# Nanobody variants against an SRPBCC family protein

The target was an SRPBCC family protein from a Deltaproteobacteria bacterium.

Target sequence: MTFEKEFVVGRPREEVVADLDDDRTFAAFFPDTRVTRKSERVRETSTPFRALGQSRAIRFVFETLPDGNVRFEKICDGNVWRSLEGEVKLEERPQGRTRVVLRMDGRTRTFVPEMTIRGPMRAQIEQMTRALRSRLETR

Starting nanobody, numbered sequentially along the chain: QVQLQESGGGLVQPGGSLRLSCAASGFTIRTATMRWYRQAPGEEREFVAFILSGSSYTNYADSVKGRFTISRDNGKNTLYLQMNSLKPEDTAVYFCVAWLGSRGTSWGQGTQVTVSS

Structure prediction before any mutation:
């Protein structure tokens, strides 16, 4: 299943690239997210979440590409996802603006129907989009 | 055209080792997230390992961690999976997978690994 969100910011692409390539931007995606730098271009995030009876963490790895775009994957150590991956693409627009595209694509494990996960996944990408927009629109 | 060709599968005794190779053409593997998946008879394809584009960051399924190592040789445009301490449960067809972001995902045809006495 694939979800995509986009928005435009009134800032040049090079400025948006710099703010996207910042630990605080990745930390903003979800509440209480810890960012660990694994290399110059690679960050891991860990976001705590509650399940009945257990504290768990949602973990992603993010890679900033040489062109400033970002690819990411969930570290799938639970029972829901076979894979969950995405990207943040930055496209120049006229008049010093930047189009920001957040895309996510996922496949659930066989015994997890995609229709049961579609709503939560949509909410997740909307949360990430709001955080990203807030972070990249702020001067 | 993106093509992935696996090799190196075979029959091996429990505790043995195999090294799988995946020759890539139509793209440069340093620009892709490269993955290994496997499929046992009667089961769905399952994640084994990935290595990120442009870096040495790797991740493994818990069932293979410590026994399997993913690597690549950018000069030969080839992805590897070193499999040590093999178990009967590792018996599967192993697939090389390339993720190129918006260009999508490409799969190899698979190579059979059989771990049996």
């Amino acid at each position: 299943m694939t979800f995509e969100k986009e928005f435009v910011v009134g800032r040049p692409r090079e400025e948006v690239v710099a703010d996207l390539d910042d630990d605080r931007t990745f930390a903003a995606f979800f509440p209480d997210t810890r960012v660990t730098r694994k290399s110059e271009r690679v960050r891991e995030t860990s976001t705590p979440f509650r399940a009945l009876g257990q504290s768990r963490a949602i973990r992603f790895v993010f890679e900033t590409l040489p062109d400033g775009n970002v690819r990411f994957e969930k570290i799938c150590d639970g029972n829901v996802w076979r894979s969950l991956e995405g990207e943040v693409k930055l496209e120049e627009r006229p008049q010093g603006r930047t189009r920001v595209v957040l895309r996510m694509d996922g496949r659930t494990r066989t015994f997890v129907p995609e229709m049961t996960i579609r709503g939560p996944m949509r909410a997740q990408i909307e949360q990430m989009t709001r955080a990203l927009r807030s972070r990249l629109e702020t001067r | 055209q993106v093509q992935l060709q696996e090799s190196g599968g075979g029959l091996v005794q429990p505790g043995g080792s195999l090294r799988l190779s995946c020759a890539a053409s139509g793209f440069t593997i340093r620009t892709a997230t490269m993955r290994w998946y496997r499929q046992a008879p009667g089961e769905e394809r399952e994640f084994v390992a990935f290595i990120l584009s442009g870096s040495s960051y790797t991740n493994y399924a818990d069932s293979v961690k410590g026994r399997f190592t993913i690597s690549r040789d950018n000069g030969k445009n080839t992805l590897y999976l070193q499999m040590n301490s093999l178990k009967p449960e590792d018996t599967a067809v192993y697939f090389c997978v390339a993720w190129l972001g918006s260009r999508g995902t490409s799969w190899g045809q698979g190579t059979q690994v059989t771990v049996s006495s």

All structures and effects on binding were computed predictions, not measurements.

## CDR2 and CDR3 side chains

Computed against the starting design, the first incumbent, p.Leu52Gln was strongly negative for binding. The binder's Leu52, in CDR2, had rested against target Val42 and Glu63, whereas the variant could not be docked with confidence. A polar amide probably suited the valine surface poorly.

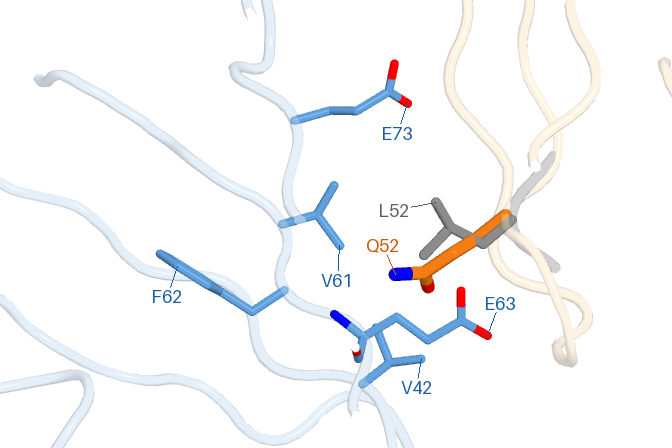
Swap p.Leu52Gln, overlaid on the earlier pose near target Val42, Val61 and Glu63, with the old side chain gray, the new one orange and target residues blue. Dashes in these pictures mark polar contacts in a single prediction; the description keeps to bonds found in a majority of the models.

Against the incumbent, p.Leu100Ile likely lost on binding by a wide margin. Leu100, in CDR3, had only grazed target Arg71, and no reliable pose emerged with isoleucine. So faint a contact did not explain the loss.

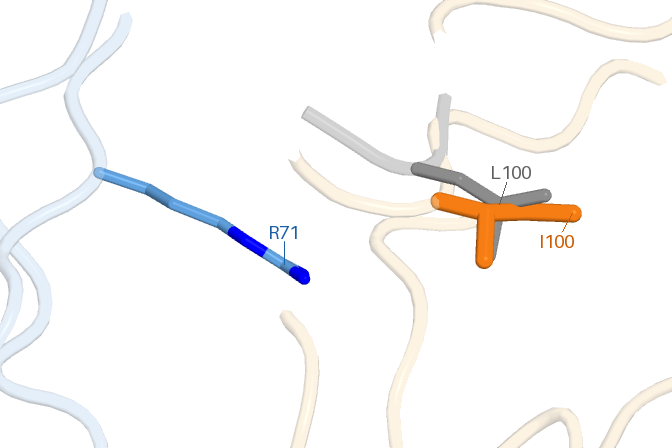
Swap p.Leu100Ile beside target Arg71.

For p.Phe50Trp with p.Tyr57Ser, the predicted outcome was a large loss of affinity. In CDR2, Phe50 had lain against target Val61 and Glu73, while Tyr57 covered target Lys38, Val42 and Val61 and hydrogen-bonded to target Glu44. The variant's placement was uncertain. Crowding by tryptophan or loss of the tyrosine ring could have been responsible.

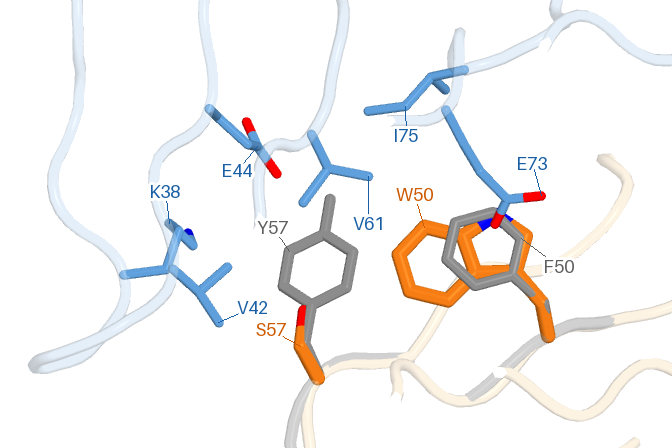
Swaps p.Phe50Trp and p.Tyr57Ser, overlaid on the earlier pose near target Lys38, Val42, Val61 and Glu73.

Introducing p.Tyr57Gln with p.Thr105His was expected to lower binding sharply, and no dependable complex was obtained. Glutamine could still form hydrogen bonds but lacked a broad ring to cover the target's valines. Thr105, in CDR3, had merely brushed target Glu85, although its swap could not be excluded as a cause.

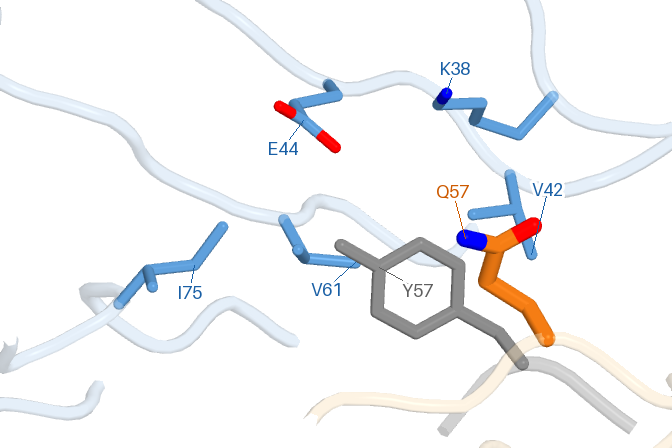
Swap p.Tyr57Gln near target Lys38, Val42, Glu44 and Val61.

The computed effect of p.Asn59Gly with p.Gly101Asp was strongly negative for binding. Asn59 in CDR2 had made marginal contact with target Ile75, as had Gly101 in CDR3 with target Arg71 and Glu87. The variant had no trustworthy pose. Aspartate might have repelled Glu87 or strained the loop, but the swaps were not separated.

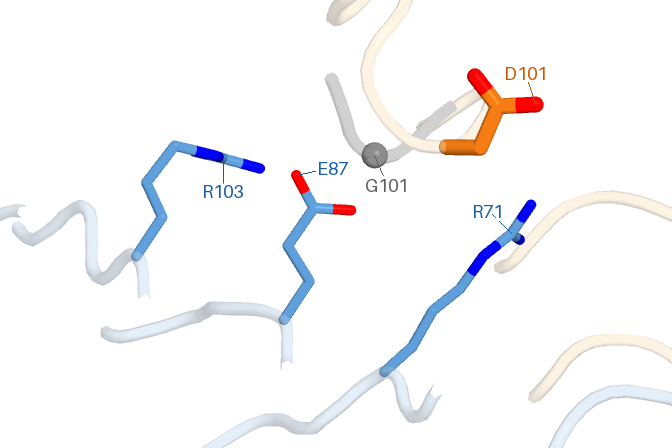
Swap p.Gly101Asp near target Arg71, Glu87 and Arg103.

Compared with the incumbent, p.Leu52Thr likely lost heavily on binding, again without a credible pose. Threonine, shorter and more polar than leucine, probably could not reproduce the packing against target Val42 and Glu63.

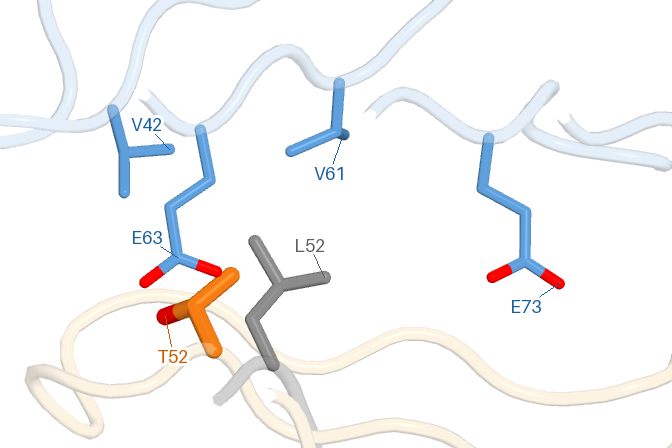
Swap p.Leu52Thr near target Val42, Val61 and Glu63.

For p.Gly54Ala with p.Asn59Glu, the prediction was a gain of affinity, and this variant became the incumbent. In CDR2, Gly54 had scarcely reached target Glu63, whereas Ala54 formed a backbone hydrogen bond to it. Glu59 settled against target Ile75, despite lying near the like charge of target Glu44, which lost its bond to the binder's Tyr57. In the framework, Tyr37 gained a hydrogen bond to the backbone of target Arg82, and the binder's own Glu44 formed a salt bridge with target Arg109. Neither swap could be credited alone.

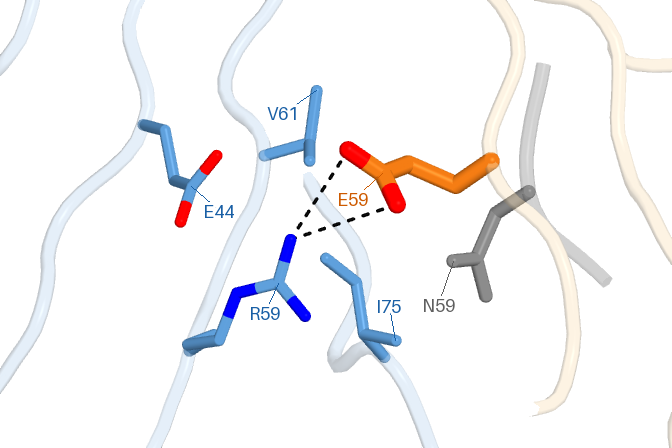
Swap p.Asn59Glu near target Glu44, Arg59, Val61 and Ile75.

Introducing p.Trp99Asn with p.Ser102Lys, both in CDR3, was predicted to lower binding. Trp99 had spread across target Arg71, Glu85, Gly86 and Glu87; asparagine kept only Glu85 and added a hydrogen bond to target Glu73. Lys102 gave up serine's backbone bond to Glu87 and only skimmed target Glu4 and Arg103. Salt bridges from binder Arg35 to target Glu85 and from binder Glu44 to target Arg109 also disappeared. New framework contacts with target Arg82 and Phe111 apparently did not compensate.

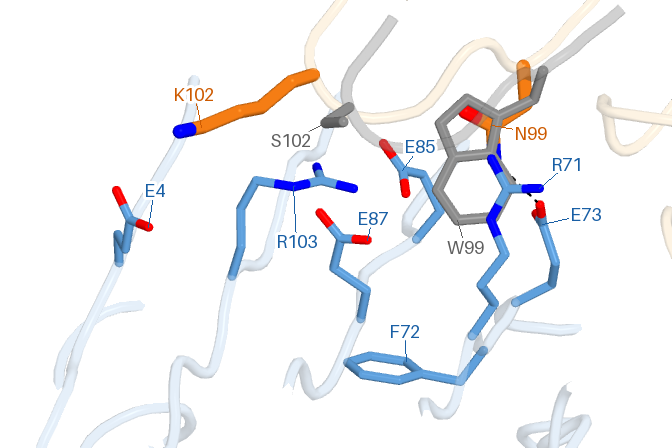
Swaps p.Trp99Asn and p.Ser102Lys near target Arg71, Glu73, Glu85 and Glu87.

## The CDR2 contact surface

Computed against the incumbent, p.Leu52Gly with p.Tyr57Arg was strongly negative for binding, and the binding mode was unresolved. Both original side chains had packed against target Val42. Glycine offered no replacement surface, and arginine may have placed an unwelcome charge near target Lys38.

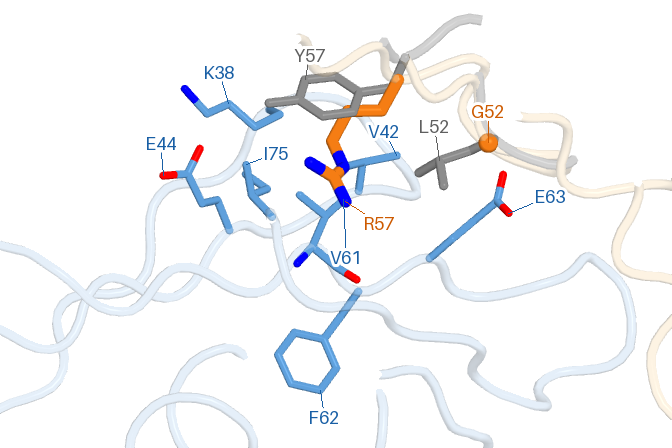
Swaps p.Leu52Gly and p.Tyr57Arg, overlaid on the earlier pose near target Lys38, Val42, Val61 and Glu63.

Against the incumbent, p.Phe50Tyr with p.Ser53Lys likely fell far behind on binding and could not be placed reliably. Phe50 had contacted target Val61, Glu73 and Ile75. Ser53 had bonded to target Glu63 through both backbone and side chain, and also to target Arg71. A buried tyrosine hydroxyl or a long, positive lysine near Arg71 could each have been disruptive.

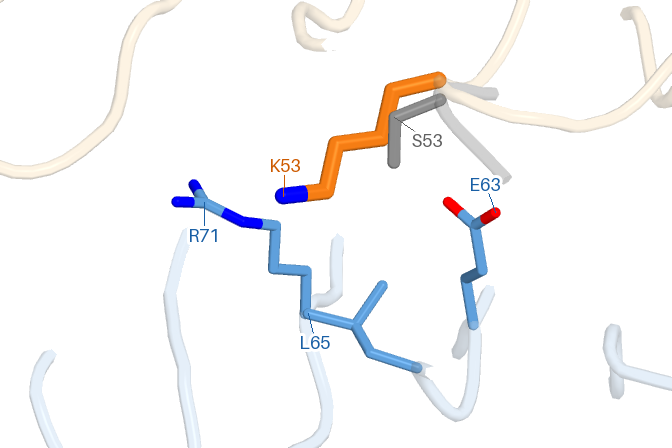
Swap p.Ser53Lys near target Glu63, Leu65 and Arg71.

## The CDR3 loop

For p.Ser102Gly with p.Arg103Gly, the predicted outcome was a gain of affinity, and both swaps were carried forward. Gly102 preserved the backbone bond to target Glu87, so the serine hydroxyl seemed dispensable. The binder's Arg103 had lacked a stable partner, while its replacement lightly touched the target's Arg103 and Asp105. Binder Leu100 gained a backbone bond to target Arg71, and binder Tyr37 packed against target Arg82. Together, the glycines may have let the loop sit closer.

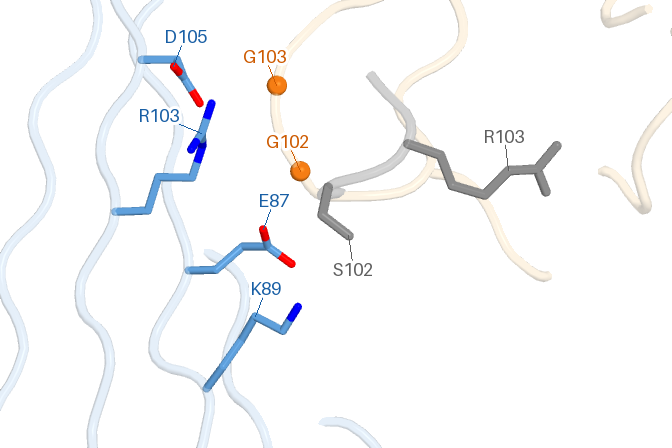
Swaps p.Ser102Gly and p.Arg103Gly near target Glu87, Lys89, Arg103 and Asp105.

Introducing p.Gly102Arg was expected to lower binding greatly. The backbone bond to target Glu87 vanished, arginine lay near the positive charge of target Lys89, and binder Tyr37 no longer packed against target Arg82. Together with the earlier lysine variant, this suggested that long, basic side chains fitted poorly here.

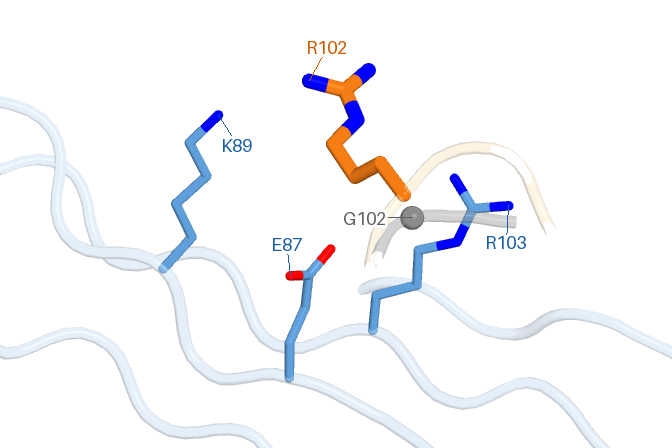
Swap p.Gly102Arg near target Glu87, Lys89 and Arg103.

## CDR1 and the CDR2 turn

The computed effect of p.Arg35Asn with p.Ser55Glu was strongly negative for binding, with no convincing pose. Arg35, in CDR1, had formed salt bridges with target Glu73 and Glu85, which neutral asparagine could not do. Ser55, in CDR2, had hydrogen-bonded to target Glu63 through backbone and side chain, and glutamate would be expected to repel that partner. Either change might have sufficed.

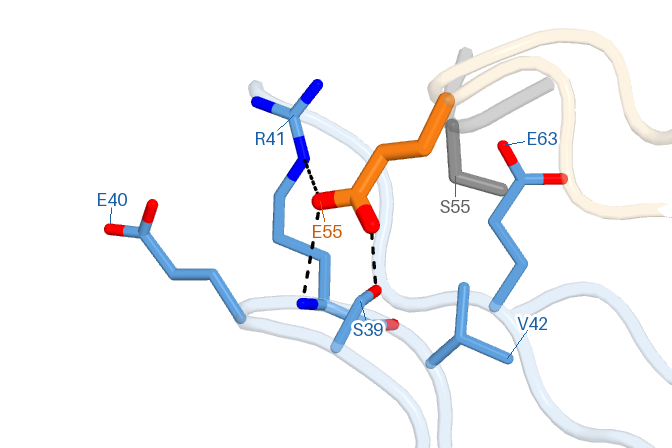
Swap p.Ser55Glu near target Ser39, Arg41, Val42 and Glu63.

Relative to the incumbent, p.Leu52Ile likely lost badly on binding. Isoleucine still packed against target Val42 and Glu63, but neighboring Ser53 lost its backbone bond to Glu63 and its bond to target Arg71. Binder Trp99 also lost contact with target Gly86. Branching next to the backbone may have shifted the loop, suggesting that leucine's shape mattered as well as its hydrophobicity.

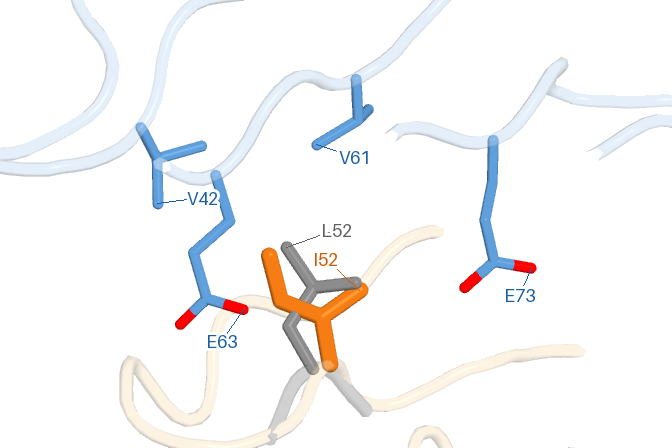
Swap p.Leu52Ile near target Val42, Val61 and Glu63.

For p.Ser53Leu with p.Tyr57Thr, a large loss of affinity was predicted, and docking was inconclusive. Leucine lacked the hydroxyl that Ser53 had offered to target Glu63 and Arg71. Threonine was probably too small to span target Lys38, Val42 and Val61 as Tyr57 had. Their separate effects remained unknown.

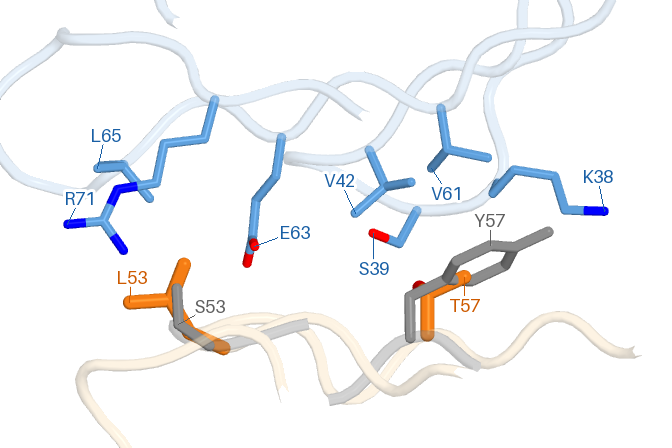
Swaps p.Ser53Leu and p.Tyr57Thr near target Lys38, Val42, Val61, Glu63 and Arg71.

Introducing p.Ser56Gly was predicted to raise binding, and the variant became the incumbent. Both serine and glycine lay at the fringe of target Glu63, so the contacts did not account for the gain. Glycine may have eased the backbone geometry of the CDR2 turn.

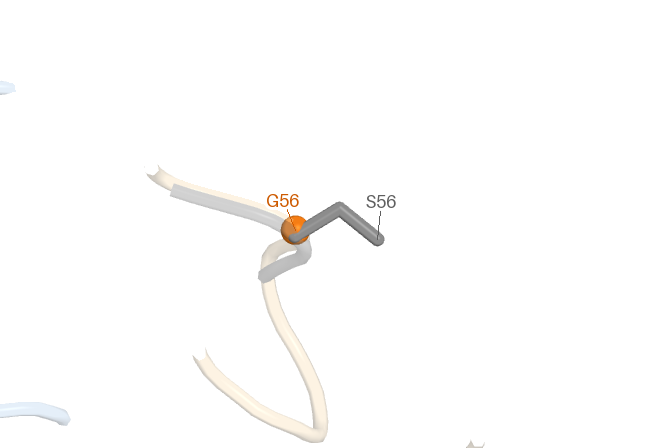
Swap p.Ser56Gly, with no target residue close enough to be drawn.

Computed against this incumbent, p.Ala54Asp with p.Glu59Asn was negative for binding. Asp54 kept the backbone bond to target Glu63 and added a salt bridge with target Arg41, while binder Tyr57 regained its bond to target Glu44. However, Asn59 gave up glutamate's salt bridge with target Arg59 and most of its contact with target Ile75. The framework also lost its hydrogen bond to target Arg82 and its contacts with target Arg109. These losses apparently outweighed the additions.

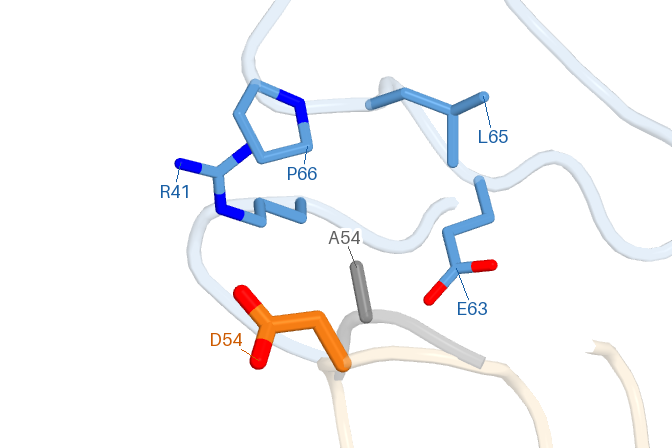
Swap p.Ala54Asp near target Arg41, Glu63 and Pro66.

Against the same incumbent, p.Ala54Glu with p.Glu59Asn likely lost on binding. Glu54 retained the backbone bond to target Glu63 and leaned on target Pro66, but Asn59 again only grazed target Ile75. Binder Phe50 lost contact with target Val61 and Ile75, and the framework salt bridge to target Arg109 broke. The shared reversion at position 59 was a plausible cause, although both variants also placed an acid near Glu63.

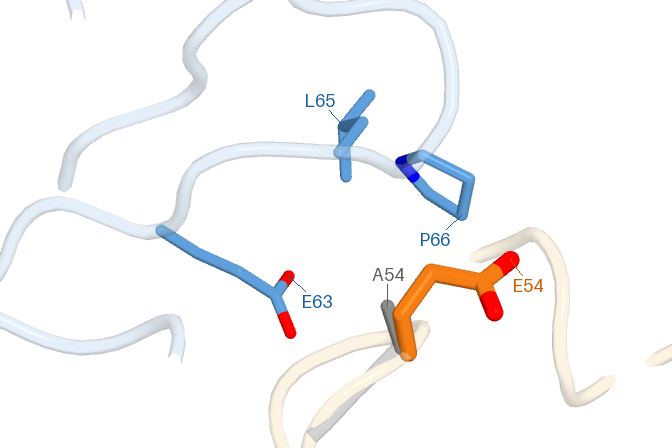
Swap p.Ala54Glu near target Glu63, Leu65 and Pro66.

## The interface as a whole

The best design carried p.Gly54Ala, p.Ser56Gly, p.Asn59Glu, p.Ser102Gly and p.Arg103Gly. It was predicted to bind far better than the starting nanobody, with a confidently modelled interface.

Final sequence: QVQLQESGGGLVQPGGSLRLSCAASGFTIRTATMRWYRQAPGEEREFVAFILSASGYTEYADSVKGRFTISRDNGKNTLYLQMNSLKPEDTAVYFCVAWLGGGGTSWGQGTQVTVSS

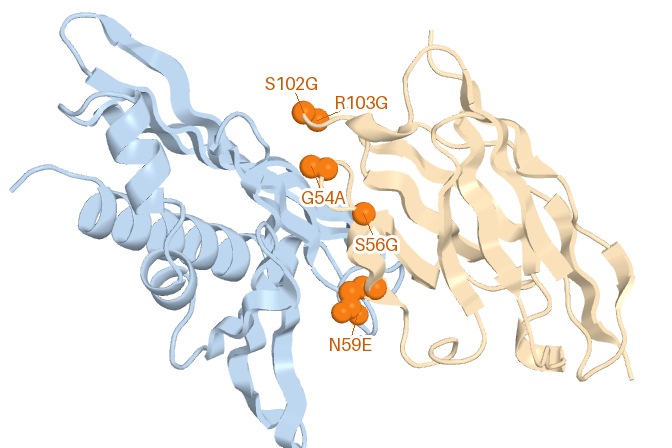
The final complex, with the target pale blue, the binder pale orange and side chains that differ from the start shown as orange spheres.

The predictions favored a closely fitted CDR2, with Phe50, Leu52 and Tyr57 covering the target's hydrophobic patch of Val42, Val61 and Ile75. Leucine at 52 had the clearest support, whereas the aromatics were changed only in paired swaps. Small residues were favored in the turn: Ser53, Ala54 and Ser55 hydrogen-bonded to target Glu63, followed by Gly56. Glutamate at 59 complemented target Arg59 and Ile75.

Elsewhere, the favored design paired Arg35 with target Glu73 and Glu85, laid the broad ring of Trp99 nearby, and kept Leu100 and glycines at 101 to 103. Backbone bonds from Thr31 and Leu100 reached target Arg71, and that from Gly102 reached target Glu87. Framework Tyr37 and Glu44 engaged the target's Arg82, with Glu44 also holding Arg109 and Thr110.

The predictions argued against isoleucine at 52 or 100, polar residues at 52, and long basic side chains at 102. Less certainly, because the swaps were paired, they disfavored enlarging Phe50, removing the rings at 57 or 99, neutralizing Arg35 or Glu59, and placing bulky or charged residues at 53 to 55.